Residue Replacements in a Nanobody Against the DUF6916 Domain-Containing Protein

The target is the DUF6916 domain-containing protein from Aliidongia, or possibly one domain of it, and the binder is a nanobody.

Target sequence: MDQPPMDQQITADDFSPLVGRAFAPVGREERLTLVSVERGRVPPRATLRQPFVLFFQGSQDRLLPEGIYRFEVDGGRSFEFHVMPILTPPGAPQDYQAVFN

Starting nanobody, with residues numbered sequentially along the chain rather than by an antibody scheme: QVQLVESGGGLVQAGGSLRLSCAASGSVSGIYLMGWYRQAPGKQRELVAAITGGGQTFYADSVKGRFTISRDNAKNTVYLQMNSLKPGDTAVYYCNLIQKINGEFYFYWGQGTQVTVSS

Modelled complex:
Amino acid sequence: MDQPPMDQQITADDFSPLVGRAFAPVGREERLTLVSVERGRVPPRATLRQPFVLFFQGSQDRLLPEGIYRFEVDGGRSFEFHVMPILTPPGAPQDYQAVFN
Amino acid sequence: QVQLVESGGGLVQAGGSLRLSCAASGSVSGIYLMGWYRQAPGKQRELVAAITGGGQTFYADSVKGRFTISRDNAKNTVYLQMNSLKPGDTAVYYCNLIQKINGEFYFYWGQGTQVTVSS
Repeated sequence: MDQPPMDQQITADDFSPLVGRAFAPVGREERLTLVSVERGRVPPRATLRQPFVLFFQGSQDRLLPEGIYRFEVDGGRSFEFHVMPILTPPGAPQDYQAVFN
Repeated sequence: QVQLVESGGGLVQAGGSLRLSCAASGSVSGIYLMGWYRQAPGKQRELVAAITGGGQTFYADSVKGRFTISRDNAKNTVYLQMNSLKPGDTAVYYCNLIQKINGEFYFYWGQGTQVTVSS
């Protein structure tokens, strides 16, 4: 009898109210602002939970390297997930993404 | 619709190497991200490696320096070269593809291929 993995209990709805909020990786000074929550679609008859992507922006002055971090958000809730800095045009805020499959 | 087929799994001794392949077929335009996840029994599925449509690569800390993801754009195929394998790498490896079409994201998974690393 399978138990759901911990990350399957986290959904896009946990993050939607946090758009515009700063996510602070524990032990680091970088700050990522949640810009959008993009829900994915799956093929008909798929059995997987609805996936989503988080998009963040941060300063180009201080790049957060790719990795798994524990992020704290104002008011004490925290999340652990992998982030990826993505190629960003010069002069724009640094883009990041986190994929929840 | 997109279909993903993994291959290349198997049994290998610790320290050995394997190369996984994932071929995407069907309506494969708009590839945003392709990658590999793995799941050992009783554990959460975790990201192993990913490659964007533009070729930028990402790796879990546990595999950096040992695994290499690459992509053949002409074949819509992604590869995972796994070197210096450890018993802790034992898992079912799943291919994942994310399409972005007209601002919408579509997620696809393969059926998985078993990798078993014996000590």

Every structure and every statement about binding here comes from computation; nothing has been measured at the bench.

The first step is a single replacement in CDR3, Y108S. Probably, Y108S leaves the binder binding the target less tightly. In the baseline, the binder's Tyr108 rests its ring against Pro43 of the target, in a loop. Serine is much smaller and has no ring, so the likely cost is that hydrophobic contact. The model finds no dependable placement for the variant, so its own contacts cannot be described. The baseline remains the starting nanobody.

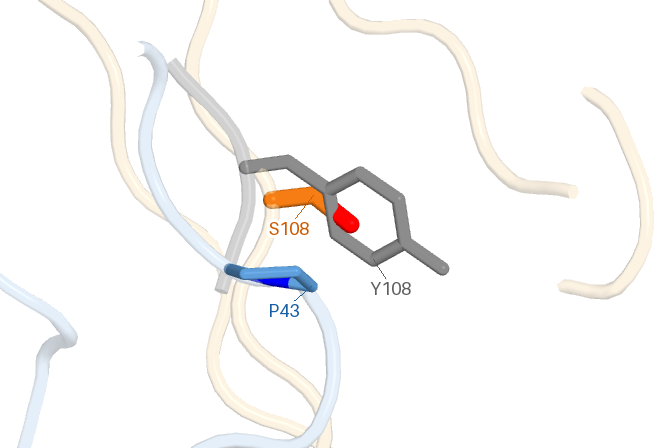
Close-up of Y108S, with the old side chain in gray, the new one in orange and the target's Pro43 in blue. Each close-up shows one of several predicted models, with close polar atoms joined by dashes; the text goes by what most predictions agree on, which may be fewer bonds.

The next step is E104L, also in CDR3. Following E104L, binding to the target is predicted to be reduced. The binder's Glu104 lies along the target's Arg41 and forms a salt bridge with it. Leucine carries no charge and cannot replace that pairing, which plausibly explains the loss, although the variant's pose is too uncertain to show what leucine does instead. Glu104 stays in the baseline.

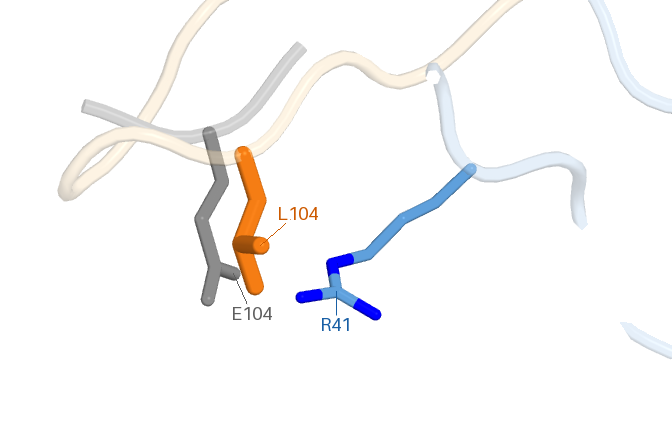
Close-up of E104L, laid onto the earlier design's pose, with the target's Arg41.

Two replacements now come together: Q56R in CDR2 and F105L in CDR3. Mutant Q56R and F105L; the target binding is predicted to be diminished. In the baseline, the side chain of Gln56 hydrogen-bonds to the backbone of the target's Pro85 and Leu87 and lies against Ile86. Phe105 touches Glu38 and Phe55, and its backbone pairs with that of Arg41. Arginine is longer and charged, so it may not fit where glutamine did, but the pair cannot be separated here and the modelled pose is unreliable. Neither replacement is kept.

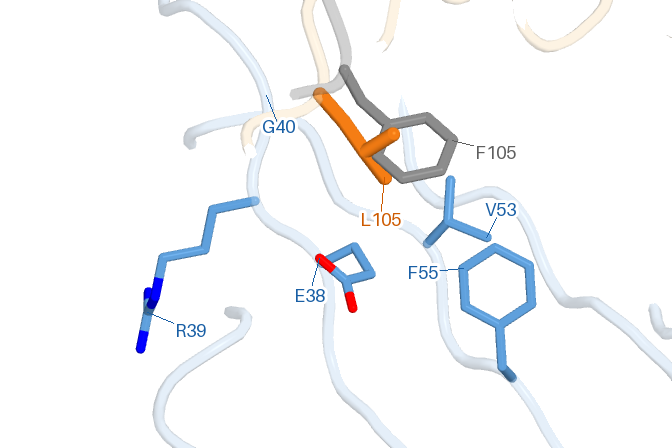
Close-up of F105L, with the target's Glu38, Arg39, Gly40, Val53 and Phe55.

Another CDR3 pair follows, I98N with F107M. Probably, I98N and F107M leave the binder binding the target less tightly. Ile98 makes a hydrophobic contact with the target's Val99. Phe107 covers Gly40, Pro51, Phe52 and Asn101, while its backbone pairs with that of Arg41. Asparagine is polar where isoleucine was greasy, and methionine lacks an aromatic ring; either change could contribute, and this step does not say which. With no trustworthy pose for the variant, the baseline is again unchanged.

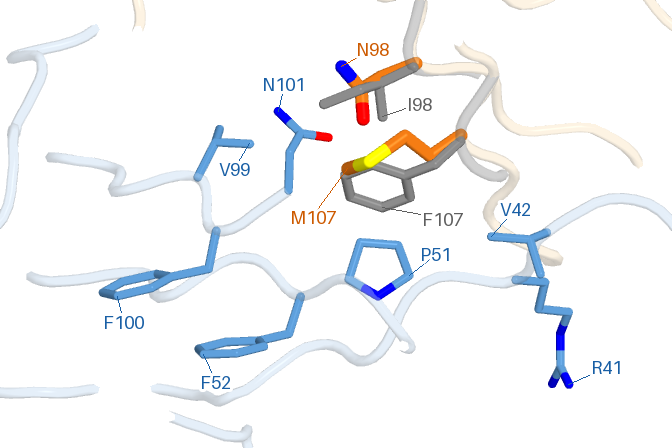
Close-up of F107M and I98N, laid onto the earlier design's pose, with target residues including Arg41, Pro51, Phe52, Val99 and Asn101.

F105L returns, this time with Y59R in CDR2. Following Y59R and F105L, binding to the target is predicted to be enhanced. Arg59 keeps the hydrogen bond that Tyr59 made through its backbone to the target's Glu66. Leu105 still touches Glu38 and keeps its backbone pairing with Arg41, but it exchanges Phe55 for Val53. Elsewhere, the binder's Lys64 loses its salt bridge with Glu66. These contacts do not account for the gain, and credit cannot be divided between the two. Both replacements join the baseline.

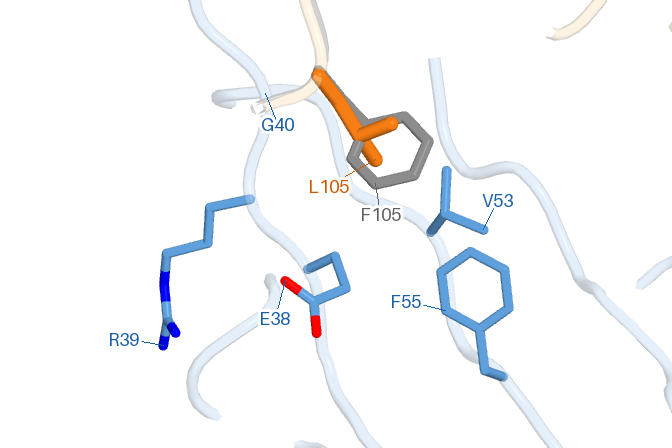
Close-up of F105L, with the target's Glu38, Arg39, Gly40, Val53 and Phe55.

F107Q then changes the large CDR3 aromatic by itself. Mutant F107Q; the target binding is predicted to be greatly diminished. Phe107 still spans Gly40, Pro51, Phe52 and Asn101 of the target, with its backbone paired to Arg41. Glutamine puts a polar amide where an aromatic ring had been, a poor match for neighbors such as Pro51 and Phe52. The variant settles into no clear pose, and Phe107 is retained.

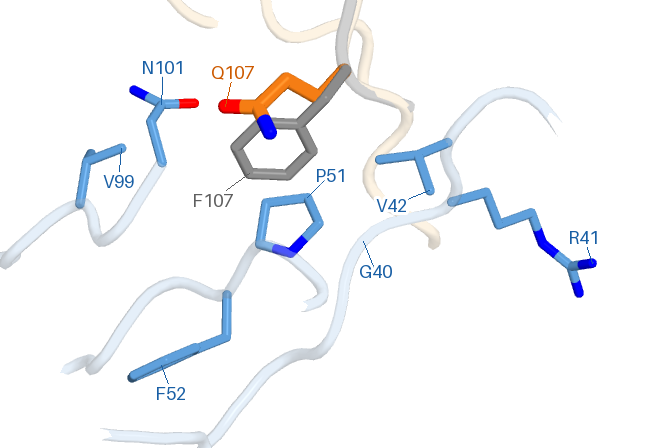
Close-up of F107Q, laid onto the earlier design's pose, with target residues including Gly40, Arg41, Pro51, Phe52 and Asn101.

The following step joins F58Q in CDR2 to N96H in CDR3. Probably, F58Q and N96H leave the binder binding the target far less tightly. Phe58 lies over Glu66, Met84, Pro85 and Ile86 of the target, and Asn96 hydrogen-bonds with Asn101. Swapping phenylalanine for glutamine likely sacrifices hydrophobic contact, but histidine at 96 may also do harm, and the two are not tested apart. The variant's contacts cannot be read with confidence. Neither replacement is adopted.

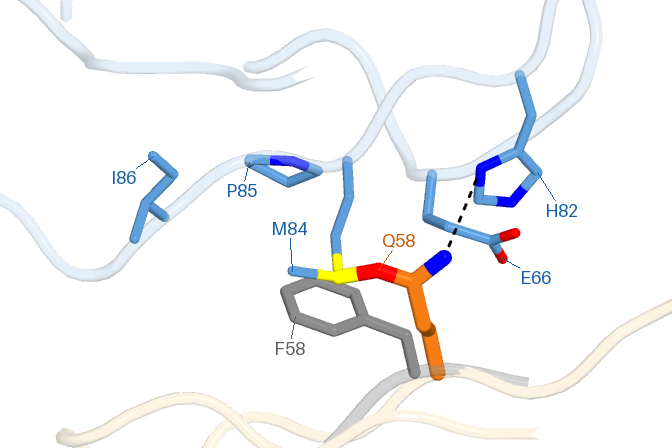
Close-up of F58Q, with the target's Glu66, His82, Met84, Pro85 and Ile86.

E104N and F107L, both in CDR3, are made together. Following E104N and F107L, binding to the target is predicted to be strongly reduced. Glu104 holds its salt bridge with the target's Arg41, and Phe107 keeps its broad contact with Gly40, Pro51, Phe52 and Asn101. Asparagine is neutral and leucine has no ring, so a charge and an aromatic surface disappear at once. Their shares in the loss are unknown, and the pose is again unclear. The baseline stands.

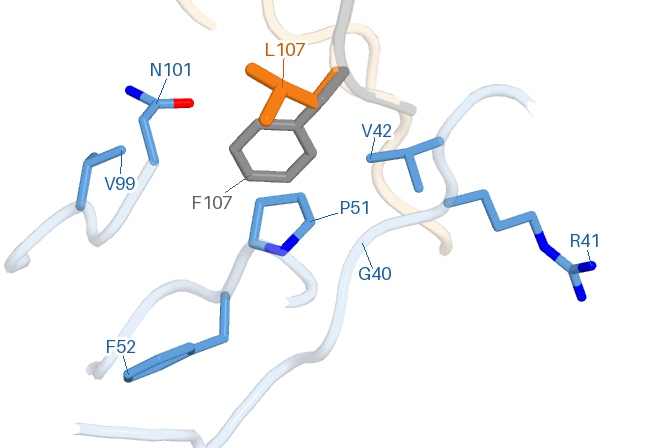
Close-up of F107L, laid onto the earlier design's pose, with target residues including Gly40, Arg41, Pro51, Phe52 and Asn101.

Y106W exchanges one CDR3 aromatic for another. Mutant Y106W; the target binding is predicted to be enhanced. Tyr106 lies against the target's Arg41. Trp106 keeps that contact and adds Val42, the next residue in the same loop. Tryptophan's larger aromatic surface probably accounts for the wider contact. As the only replacement in this step, it takes the credit, and Trp106 enters the baseline.

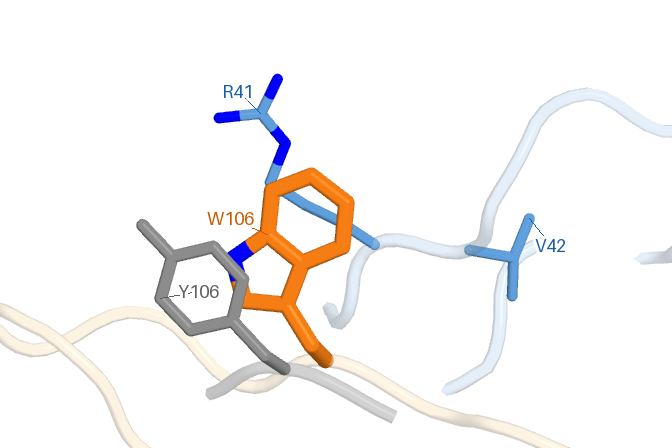
Close-up of Y106W, with the target's Arg41 and Val42.

E104L is now made again, on a baseline that carries Arg59, Leu105 and Trp106. Probably, E104L leaves the binder binding the target about as tightly. The salt bridge between Glu104 and the target's Arg41 disappears, but Leu104 lies against Arg41 instead, and the binder's Phe107 gains a contact with Val53. The new packing may offset the lost charge pairing. The same replacement was predicted to weaken the starting nanobody, so its effect seems to depend on its surroundings. With no clear gain, Glu104 stays.

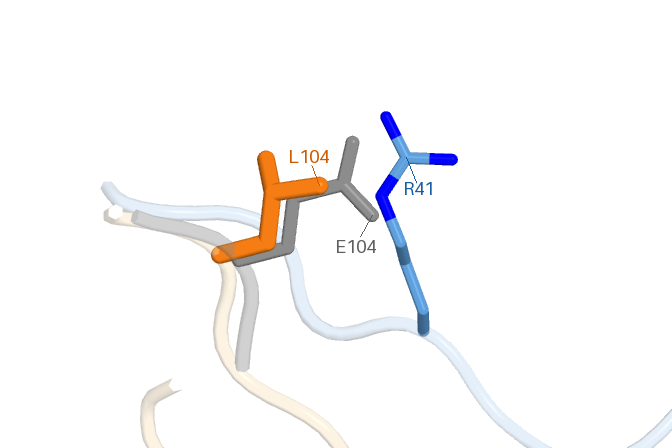
Close-up of E104L, with the target's Arg41.

L105S and Y108A trim two CDR3 side chains at once. Following L105S and Y108A, binding to the target is predicted to be strongly reduced. Leu105 touches Val53 of the target and pairs its backbone with Arg41; Tyr108 covers Pro43. Serine and alanine are both small, so hydrophobic contact is probably lost at both places, though the variant has no firm pose to confirm it. The baseline keeps Leu105 and Tyr108.

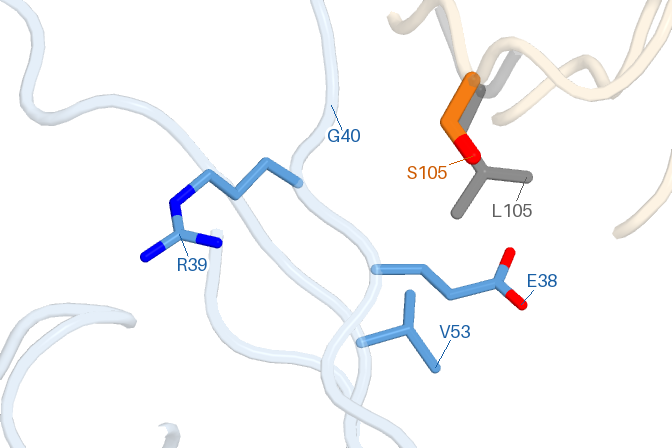
Close-up of L105S, laid onto the earlier design's pose, with the target's Glu38, Arg39, Gly40 and Val53.

L105F, which restores the original phenylalanine, is paired with Y108V. Mutant L105F and Y108V; the target binding is predicted to be diminished. Phe105 goes back to touching Glu38 and Phe55, with its backbone pairing to Arg41 intact. Val108 has no lasting contact with the target, so the cover over Pro43 is gone, and the binder's Trp106 lets go of Val42. Valine's smaller, non-aromatic side chain is a likely contributor, but the effect of Phe105 cannot be excluded. Neither replacement is carried forward.

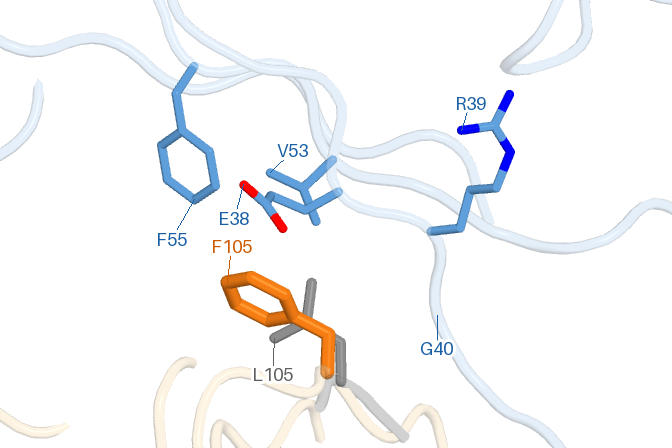
Close-up of L105F, with the target's Glu38, Arg39, Gly40, Val53 and Phe55.

Y32H moves to CDR1. Probably, Y32H leaves the binder binding the target more tightly. Tyr32 lies against Phe55 and Gln97 of the target and hydrogen-bonds with Gln97. His32 keeps the Phe55 contact and the hydrogen bond but no longer packs on Gln97, while the binder's Leu105 regains Glu38. Histidine, both aromatic and polar, can preserve the main interactions, yet the contacts do not clearly explain why it improves on tyrosine. His32 joins the baseline.

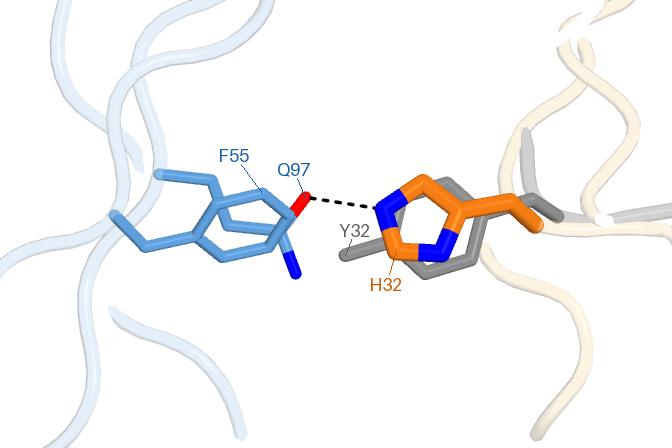
Close-up of Y32H, with the target's Phe55 and Gln97.

G30S in CDR1 and K100R in CDR3 come next, together. Following G30S and K100R, binding to the target is predicted to be enhanced. Neither Gly30 nor Lys100 has a steady contact with the target beforehand, and Ser30 has none afterward. Arg100, however, forms a salt bridge with Glu38. That pairing of opposite charges is the visible candidate for the gain, though serine's part is not isolated. Both replacements are carried forward.

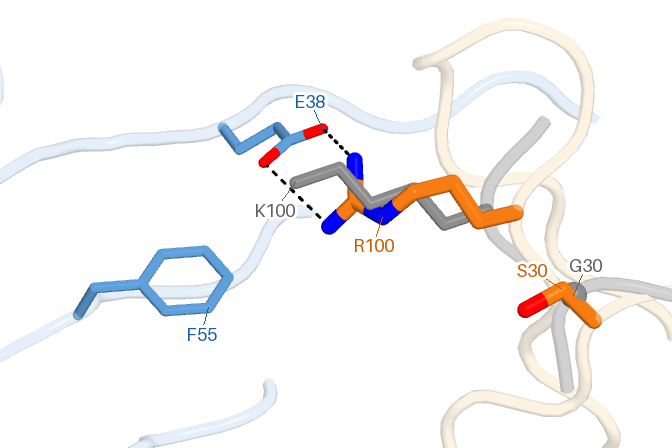
Close-up of K100R and G30S, with the target's Glu38 and Phe55.

F58Y in CDR2 is combined with R100Y in CDR3. Mutant F58Y and R100Y; the target binding is predicted to be greatly diminished. Phe58 covers Glu66, Met84, Pro85 and Ile86, and Arg100 is bridged to Glu38. Tyrosine at 100 has no positive charge to offer Glu38, while tyrosine at 58 adds a polar hydroxyl to a largely hydrophobic contact. Which matters more is unresolved, and the modelled pose is not secure. The baseline is unchanged.

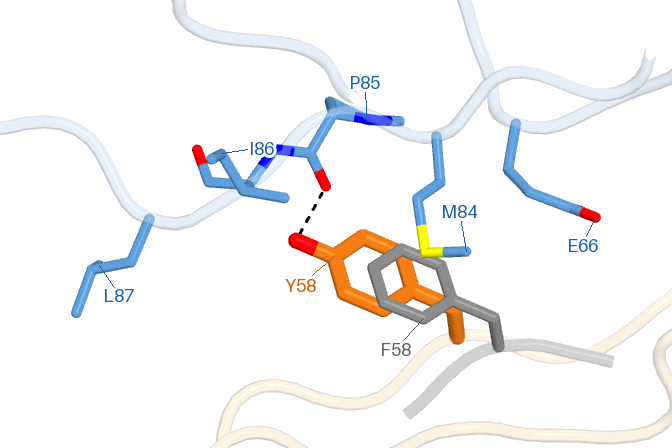
Close-up of F58Y, with the target's Glu66, Met84, Pro85, Ile86 and Leu87.

R100V tests position 100 alone. Probably, R100V leaves the binder binding the target far less tightly. Valine is short and uncharged, so it cannot reproduce the salt bridge between Arg100 and the target's Glu38. Losing that pairing is the simplest explanation, though the variant has no clear pose. Arg100 stays.

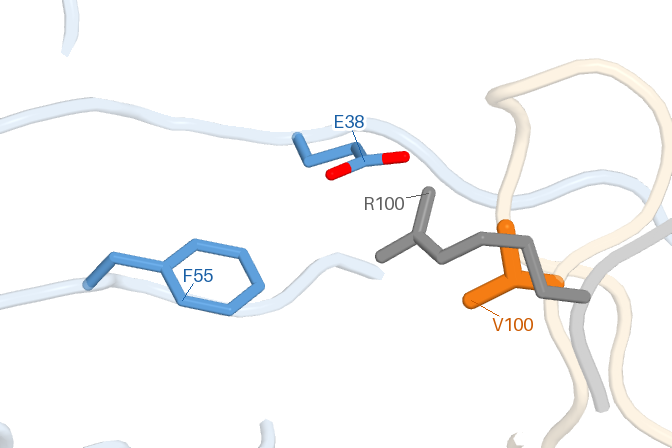
Close-up of R100V, laid onto the earlier design's pose, with the target's Glu38 and Phe55.

Q56Y returns to CDR2. Following Q56Y, binding to the target is predicted to be strongly reduced. Tyr56 still lies against Ile86 and Leu87, as Gln56 does, but the side-chain hydrogen bonds to the backbone of Pro85 and Leu87 are gone. So is the backbone hydrogen bond from the binder's Arg59 to Glu66. Tyrosine apparently retains the packing without replacing glutamine's polar contacts. Gln56 is kept.

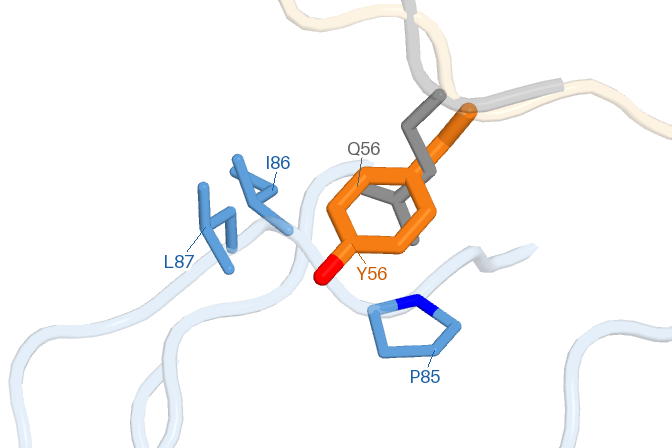
Close-up of Q56Y, with the target's Pro85, Ile86 and Leu87.

T57I changes the neighboring CDR2 residue. Mutant T57I; the target binding is predicted to be essentially preserved. Neither Thr57 nor Ile57 has a steady contact with the target, which fits the lack of effect. The baseline keeps threonine.

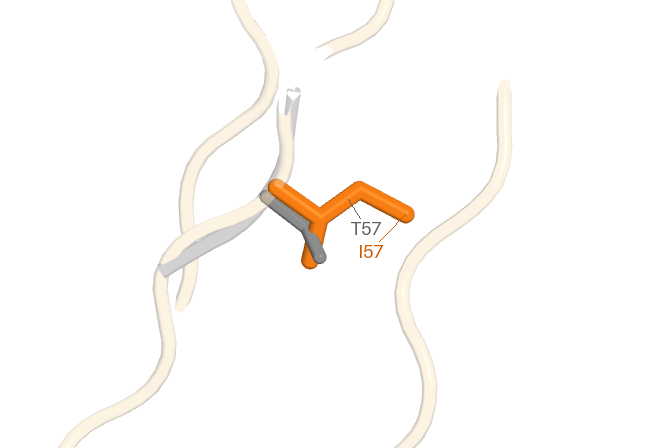
Close-up of T57I, with no target residue near enough to be drawn.

R100Y and F107L are both in CDR3. Probably, R100Y and F107L leave the binder binding the target far less tightly. Arg100 pairs with Glu38, and Phe107 packs on Gly40, Pro51 and Asn101 while its backbone pairs with Arg41. The step removes a positive charge and an aromatic ring together; either loss could matter, and no reliable pose separates them. Neither replacement is taken up.

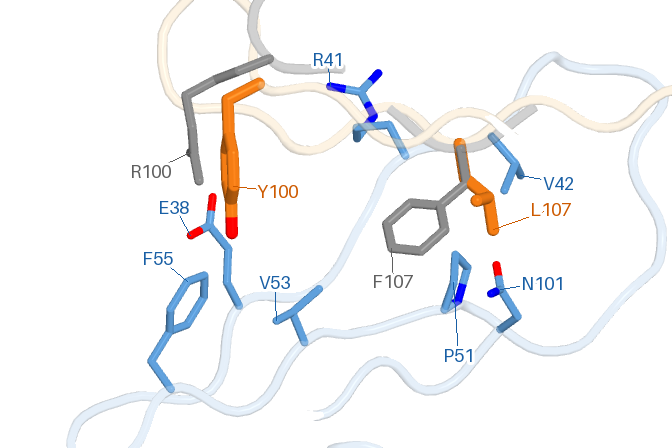
Close-up of F107L and R100Y, laid onto the earlier design's pose, with target residues including Glu38, Arg41, Pro51 and Asn101.

The best design is therefore the baseline after G30S and K100R. It carries G30S, Y32H, Y59R, K100R, F105L and Y106W, and is predicted to bind far more tightly than the starting nanobody.

Final nanobody: QVQLVESGGGLVQAGGSLRLSCAASGSVSSIHLMGWYRQAPGKQRELVAAITGGGQTFRADSVKGRFTISRDNAKNTVYLQMNSLKPGDTAVYYCNLIQRINGELWFYWGQGTQVTVSS

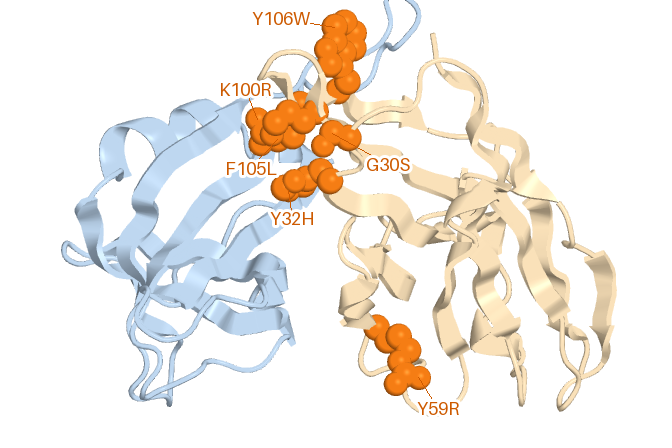
The whole final complex, with the target in pale blue, the binder in pale orange and the side chains that differ from the start as orange spheres.

What this target wants, as far as the predictions show, is a CDR3 that combines aromatic cover with well-placed charge, supported by CDR2 and CDR1. Position 107 favors phenylalanine: glutamine alone is strongly disfavored, and leucine and methionine appear only in weaker combinations. Position 106 favors tryptophan over tyrosine, against Arg41 and Val42. Position 108 favors tyrosine over Pro43; serine alone is worse, and alanine and valine fare poorly in pairs.

Position 100 favors arginine facing Glu38, and valine there is strongly disfavored. Glutamate at 104 suits Arg41, but leucine is tolerated in the later baseline, so the charge is not always essential. Leucine at 105 belongs to the best design, though its advantage over phenylalanine is never isolated.

In CDR2, position 56 favors glutamine, whose side chain reaches the target's backbone; tyrosine packs there but loses those bonds. Phenylalanine at 58 is the safer choice, although its substitutes were tried only in pairs. Arginine at 59 arrives with Leu105 and shares its credit. In CDR1, histidine at 32 is favored over tyrosine. Asn96 and Ile98 also touch the target, but their replacements were never tested alone.

The predictions thus advise against shrinking the aromatic residues of CDR3, neutralizing Arg100, or giving up the hydrogen bonds of Gln56 for more packing.